The target is maleylacetoacetate isomerase from Pseudomonadota.

Target sequence: MQLYNTFISSASYRVRIALNLKGVAYEYVSVNPLKGDNLKPEYLSVNPQGLIPTLVDGQNTLTQSLAIMEYLEETHPEPPLLPADPVGRARVRALSLVPACEMHPVYTPRVRQYLANELGLDQETSIAFGGHWIGLGFGTLESQLKDSPHTGMFCHGDRPTLADVCLVPQLFIARVVQADVSPYPTLLRIEEACLALPEFKAAHPDNQPDAPADD

Starting minibinder sequence: GGDERRPITEKDVKEIIAFLKRRKKKNGFNKKELKYYLFMILFLFTDDDELQKYAKIIYQAIKEMK

In silico complex, binder last:
């Protein structure tokens, strides 16, 4: 398997975690958006959206981190990232969709470029825009996890699920775009439990081949 | 094309330095966090020799601030 990704991409980070939790080896293929590599013809032939990540598995090319992780759940069912019961599966998927569909897409690099360069927003106003939507998403997750009997050591019980795999990268990127995550103690507790696992550590942006060197 | 980036100017550099100084005074941040903040800001601008030069200037101005 080849993963076209970059270290700091939260959607890439999701797929790295999922591959590690499944024990699936992959080739790390760096696509540097700062250099515009994601918009070059050679990458657009792999993914016409110019987005990362893309997973290549033999002759199959898979895009969208949630779809990639559902593919991995079906092709590598053990260990599972979804519970067995239909209500639990729906809960885990709903929790995963908040970061993936309601938060991340609203403040990606191309959205930030558009806000700043086409709409003329200064940095303070751009960050306030991103912080609003990130805050609503985290507030929703905090409320839903805080008092649920299904919340355990992780988002759903005592093993990581797709919900944890989406949450941890969202908390990372929220700090990078300067959103305040301190109001969400349940999310931070779950993040700490996840980051204690070797699979989450190995996937962390700091530990990737294309992470910036120290000075 | 699909690239909304523009060339960095001296005005941008001044505004970025002022912004990061306020951020550092309010919340503090370490060297790694500064690199992440700069990485995010660099996505706003055309990747050229001017950007690379100014990125180093911004980094040093904030790193040396106590």
């Amino acid at each position: 398997m080849q993963l076209y990704n970059t270290f700091i991409s939260s959607a890439s980070y999701r797929v790295r975690i999922a591959l590690n939790l499944k024990g699936v080896a992959y080739e790390y293929v760096s696509v540097n958006p700062l250099k515009g590599d994601n918009l070059k013809p050679e990458y657009l032939s792999v993914n016409p959206q110019g987005l990362i990540p893309t997973l290549v598995d033999g002759q199959n090319t898979l895009t969208q981190s949630l779809a990639i992780m559902e593919y991995l759940e079906e092709t590598h069912p053990e260990p599972p990232l979804l519970p067995a019961d239909p209500v639990g599966r729906a809960r885990v998927r709903a929790l995963s969709l908040v970061p993936a569909c309601e938060m991340h897409p609203v403040y990606t690099p191309r959205v930030r470029q558009y806000l700043a360069n086409e709409l003329g927003l200064d940095q303070e106003t751009s960050i306030a825009f991103g912080g609003h939507w990130i805050g609503l998403g985290f507030g929703t997750l905090e409320s839903q996890l805080k008092d649920s009997p299904h919340t355990g050591m992780f988002c759903h019980g005592d093993r990581p699920t797709l919900a944890d795999v989406c949450l941890v990268p969202q908390l990372f990127i929220a700090r990078v775009v300067q959103a305040d995550v301190s109001p969400y103690p349940t999310l931070l507790r779950i993040e700490e439990a996840c980051l204690a696992l070797p699979e989450f550590k190995a996937a962390h942006p700091d530990n990737q081949p294309d992470a910036p060197a120290d000075d | 094309g699909g690239d909304e980036r523009r060339p960095i100017t001296e005005k941008d550099v001044k505004e970025i330095i002022a912004f990061l100084k306020r951020r550092k005074k309010k919340n503090g941040f370490n060297k790694k966090e500064l690199k992440y903040y700069l990485f995010m800001i660099l996505f706003l601008f055309t990747d050229d020799d001017e950007l690379q030069k100014y990125a180093k200037i911004i980094y040093q101005a904030i790193k040396e601030m106590k």

All structures and binding outcomes described here were computed rather than measured.

The first variant combined the binder replacements Y36N and L44Y, and the model predicted greatly impaired binding. Y36 had nestled among target F7, I8, F172 and V176 and hydrogen-bonded to D206, while L44 had lain against target R112, Q113 and A116. The variant could not be placed reliably. Losing the ring at position 36 was a plausible cause, but neither replacement was tested alone.

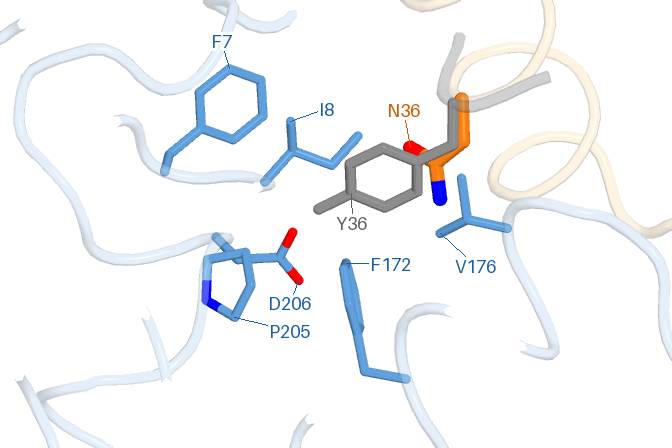
Y36N laid onto the earlier design's pose near target F7, I8, F172, V176 and D206, with the old side chain gray, the new one orange and target residues blue. These views use one predicted model apiece and draw its polar contacts as dashes; the text counts only contacts that most of the models share.

For the E4Y variant, predicted affinity improved over the starting design. The loop glutamate had rested against target Y114 and E118. Tyrosine kept those contacts and a backbone hydrogen bond to target N117, and also reached Q113. It probably offered more packing surface while removing a negative charge beside E118. This variant became the current lead.

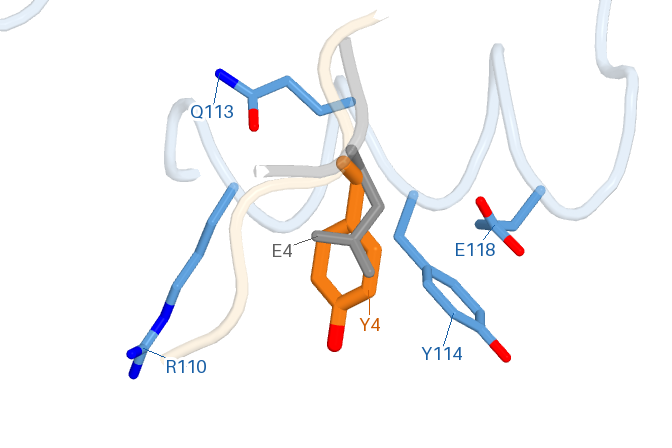
E4Y with target R110, Q113, Y114 and E118.

With G1D and R6A, the binder was expected to bind less strongly than the current lead. D1 only grazed target R110. A6 still touched target N117 but lacked arginine's hydrogen bond to it, and binder Y59 lost a hydrogen bond to the backbone of target D215. These missing bonds may have explained the decline.

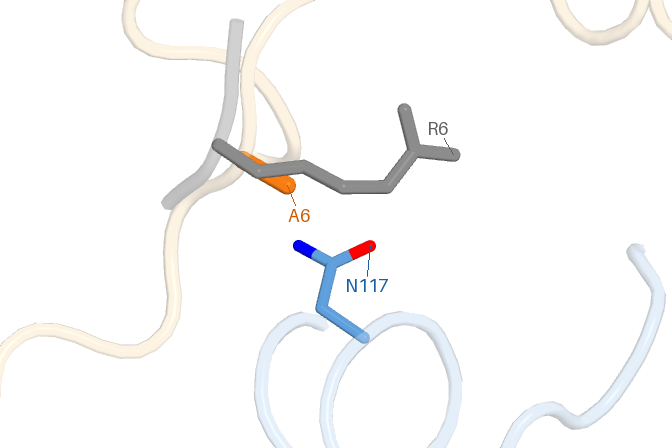
R6A beside target N117.

Modelling K35F gave essentially unaltered binding. Phenylalanine retained the lysine's contact with target P212 but gave up its hydrogen bond to the A213 backbone. Meanwhile, binder R23 gained a bond to the backbone of target Q178, perhaps in compensation. The current lead kept K35.

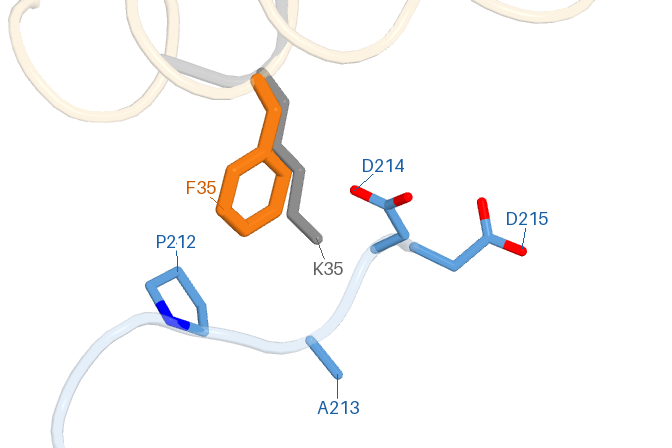
K35F with target P212, A213, D214 and D215.

For the variant carrying D3V and D47W, computed affinity fell sharply. In the binder's loops, D3 had touched target L39, and D47 target L34 and K35. No dependable bound arrangement emerged, so the contacts could not show which exchange of an aspartate for a hydrophobic residue was responsible.

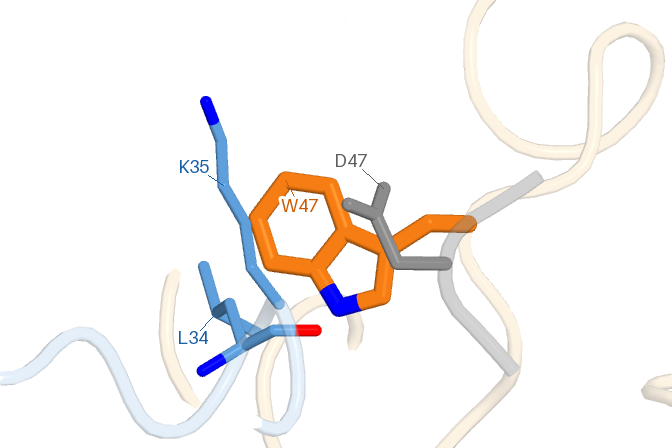
D47W laid onto the earlier design's pose beside target L34 and K35.

The R6L variant was predicted to bind far less strongly than the current lead, and its position on the target was uncertain. A leucine side chain cannot reproduce arginine's hydrogen bond to target N117. Together with the earlier alanine variant, this suggested a preference for a long hydrogen-bond donor, though it did not explain why leucine fared worse.

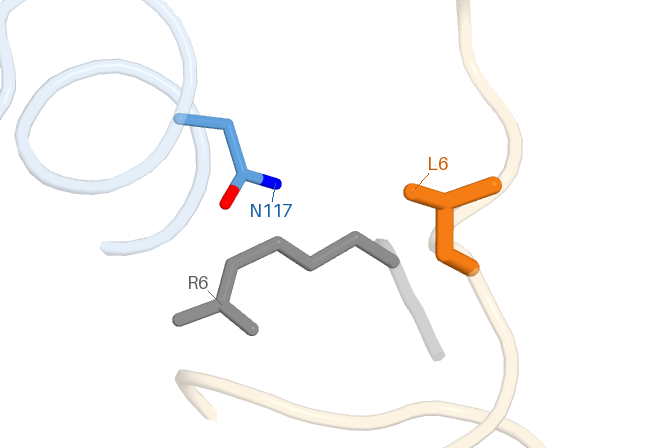
R6L beside target N117.

For F29L, the model indicated improved binding. The loop phenylalanine had made no consistent target contact, and leucine only brushed target Q178. So light a touch did not readily explain the gain, but L29 was carried forward.

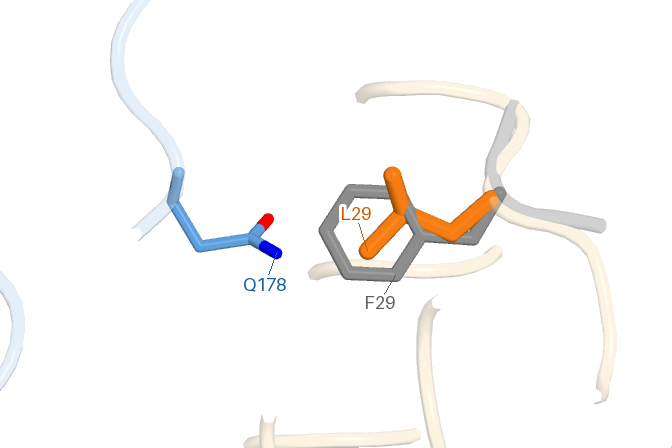
F29L beside target Q178.

When Y4R was paired with M40I, predicted affinity declined. R4 kept target Y114 and the backbone bond to N117 but lost tyrosine's packing against Q113 and E118. I40 met target I8 and V176 without reaching R112 and V177, as the longer methionine had. Reduced packing at either position could have been the cause.

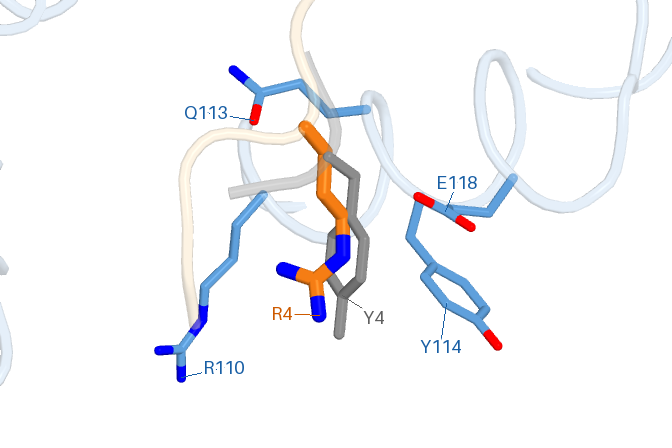
Y4R with target R110, Q113, Y114 and E118.

A variant with F43E and D47P was computed to bind far more strongly than the current lead. F43 had lain against target P33, L34 and P109. Glutamate kept P109 and a backbone bond to target Q113, and added a salt bridge to R112. Proline at position 47 touched target L34 and G36, where aspartate had touched L34 and K35.

Nearby, binder F39 shifted from target P212 to I8 and P33, binder M40 lost target I8, and binder Q52 hydrogen-bonded to the target's L34 backbone. Charge pairing and a stiffer loop may both have helped, though their shares could not be separated. Both replacements entered the current lead.

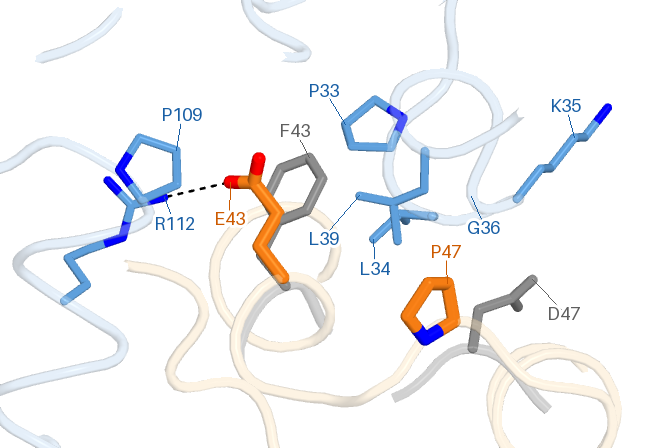
F43E and D47P with target P33, L34, K35, G36, P109 and R112.

The prediction for K32R was largely unchanged binding. Arginine lay against target D206 and formed a salt bridge with it, just as lysine had, suggesting that either positive side chain served. K32 stayed.

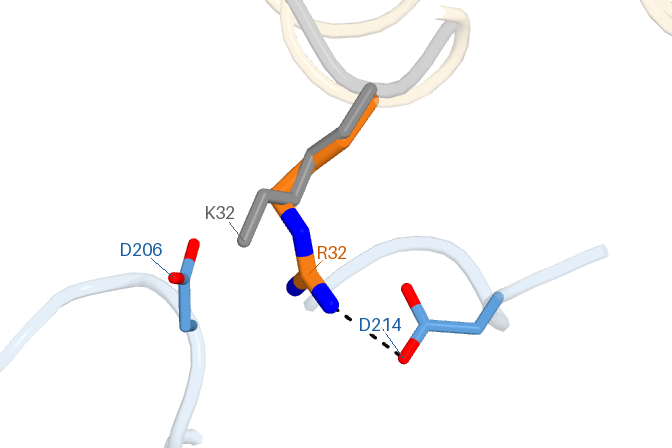
K32R with target D206 and D214.

For the P47L variant, modelled affinity dropped steeply, and no reliable complex was obtained. Proline had fitted against target L34 and G36. Leucine is larger and leaves the backbone freer, so it may have crowded this spot or unsettled the binder's loop.

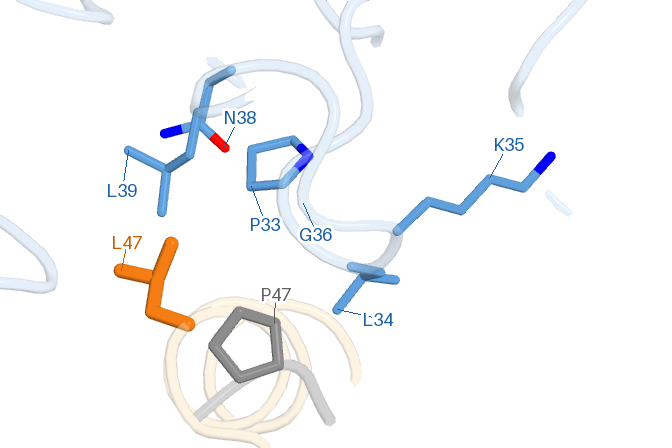
P47L with target P33, L34, K35 and G36.

The L44D variant was expected to bind about as strongly as the current lead. Aspartate lost leucine's packing against target R112, Q113 and A116, yet preserved the backbone hydrogen bond to N117. Binder Y37 gained a hydrogen bond to target Q123, possibly offsetting the loss. The replacement was not kept.

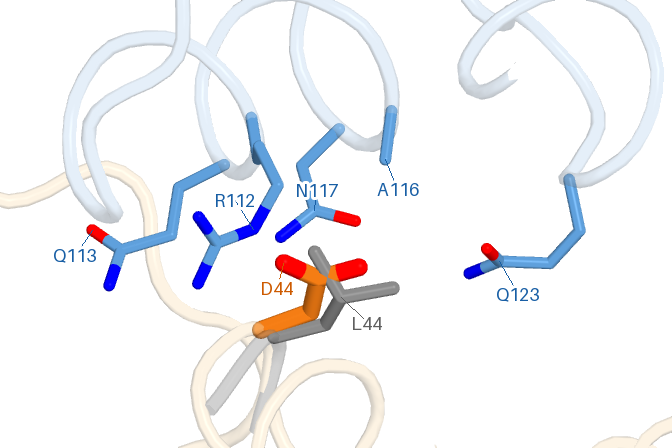
L44D with target R112, Q113, A116, N117 and Q123.

For L44S, the model likewise returned little change in binding. Serine touched target Q113 and kept the backbone bond to N117, and binder Y37 again bonded to target Q123. The backbone at position 44 apparently mattered more than its hydrophobic side chain. L44 remained.

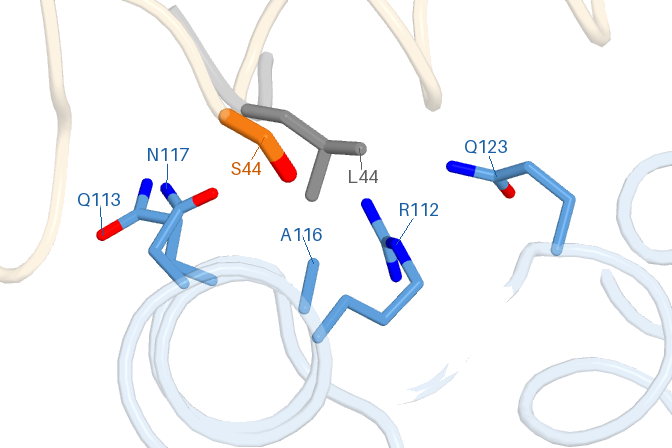
L44S with target R112, Q113, A116, N117 and Q123.

With N27Y, predicted affinity rose. Asparagine, in the binder's first helix, had scarcely reached target Q178, whereas the larger tyrosine settled against it. Binder R23 gained contact with target I127 and a hydrogen bond to the V177 backbone, although binder F19 lost target I127 and binder Y37 lost target Q178. The ring may have seated this helix better, and Y27 joined the current lead.

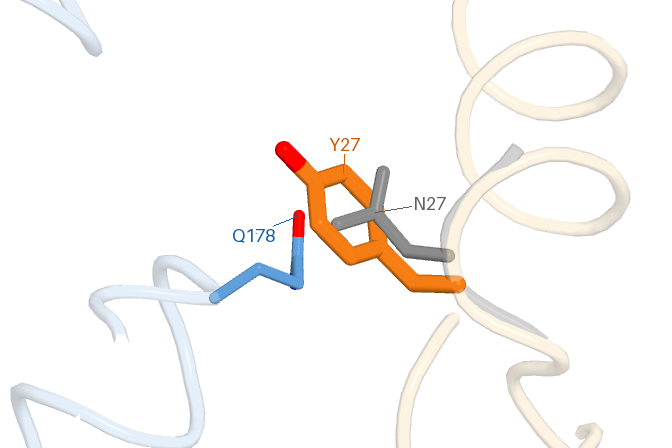
N27Y beside target Q178.

The variant combining Y36V and E43Y was modelled as binding much less strongly than the current lead. Valine retained only target V176, losing F7, I8, F172, P212 and the hydrogen bond to D206. Y43 packed much as the original phenylalanine had, but gave up the salt bridge to target R112. Either loss could have been costly.

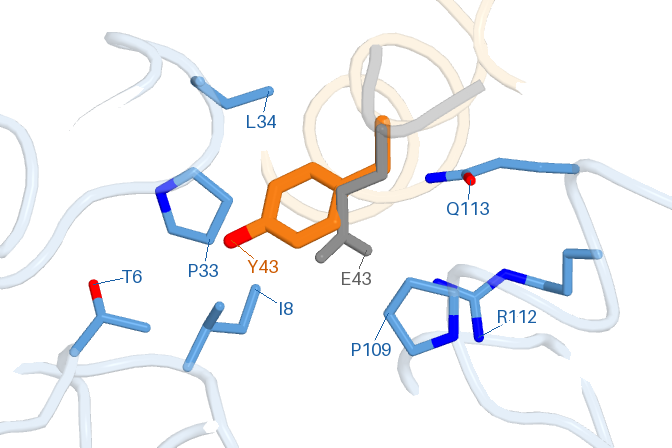
E43Y with target P33, L34, P109, R112 and Q113.

For Y37L with M40L, computation pointed to improved binding. Y37 had rested on target I127, whereas L37 only skimmed I127, V176 and Q178. L40 kept methionine's contacts with target R112 and V176 and exchanged V177 for I8, while binder F19 regained target I127. Leucine may have fitted the patch around position 40 better, but its effect was not isolated. Both replacements were retained.

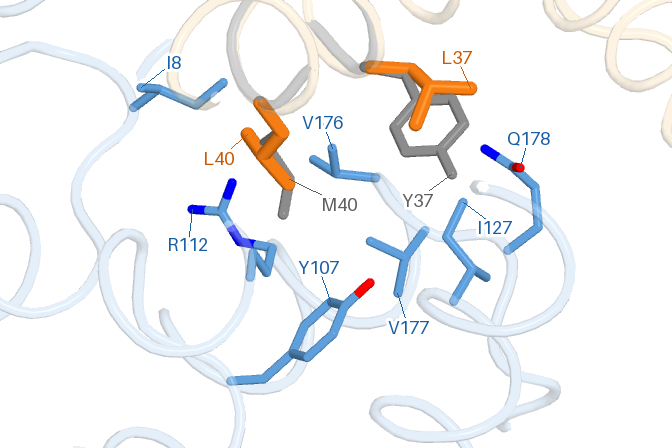
M40L and Y37L with target I8, R112, I127, V176, V177 and Q178.

The best design overall carried E4Y, N27Y, F29L, Y37L, M40L, F43E and D47P. Its interface was modelled with confidence, and it was predicted to bind far better than the starting design.

Final sequence: GGDYRRPITEKDVKEIIAFLKRRKKKYGLNKKELKYLLFLILELFTPDDELQKYAKIIYQAIKEMK

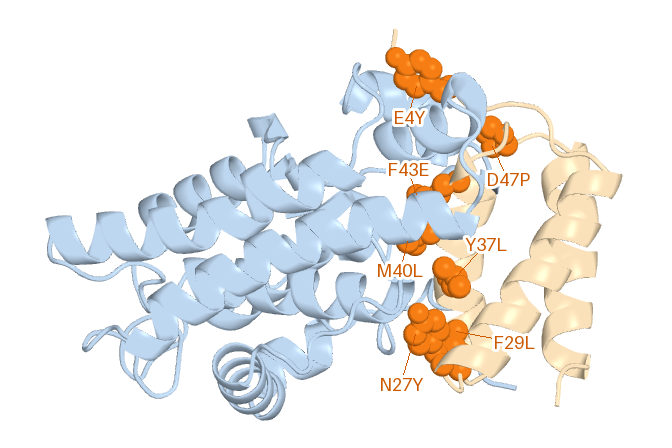
The final complex, with the target pale blue, the binder pale orange and side chains that differ from the start as orange spheres.

Against this target, the predictions favored a second helix presenting aromatic Y36 and F39 and aliphatic L40 to the hydrophobic surface formed by target F7, I8, L34, F172 and V176. Complementary charges flanked that core: lysine or arginine at binder position 32 for target D206, and glutamate at 43 for target R112. That glutamate was favored together with proline at 47.

Around the edges, the predictions favored tyrosines at binder positions 4 and 27, against target Y114 and Q178 respectively, arginine at 6 for target N117, and leucine at 29. Binder position 35 tolerated phenylalanine, and 44 accepted small polar residues. The predictions argued against leucine at 6 or 47 and, on the evidence of paired replacements only, against shrinking Y36 or returning an aromatic ring to position 43.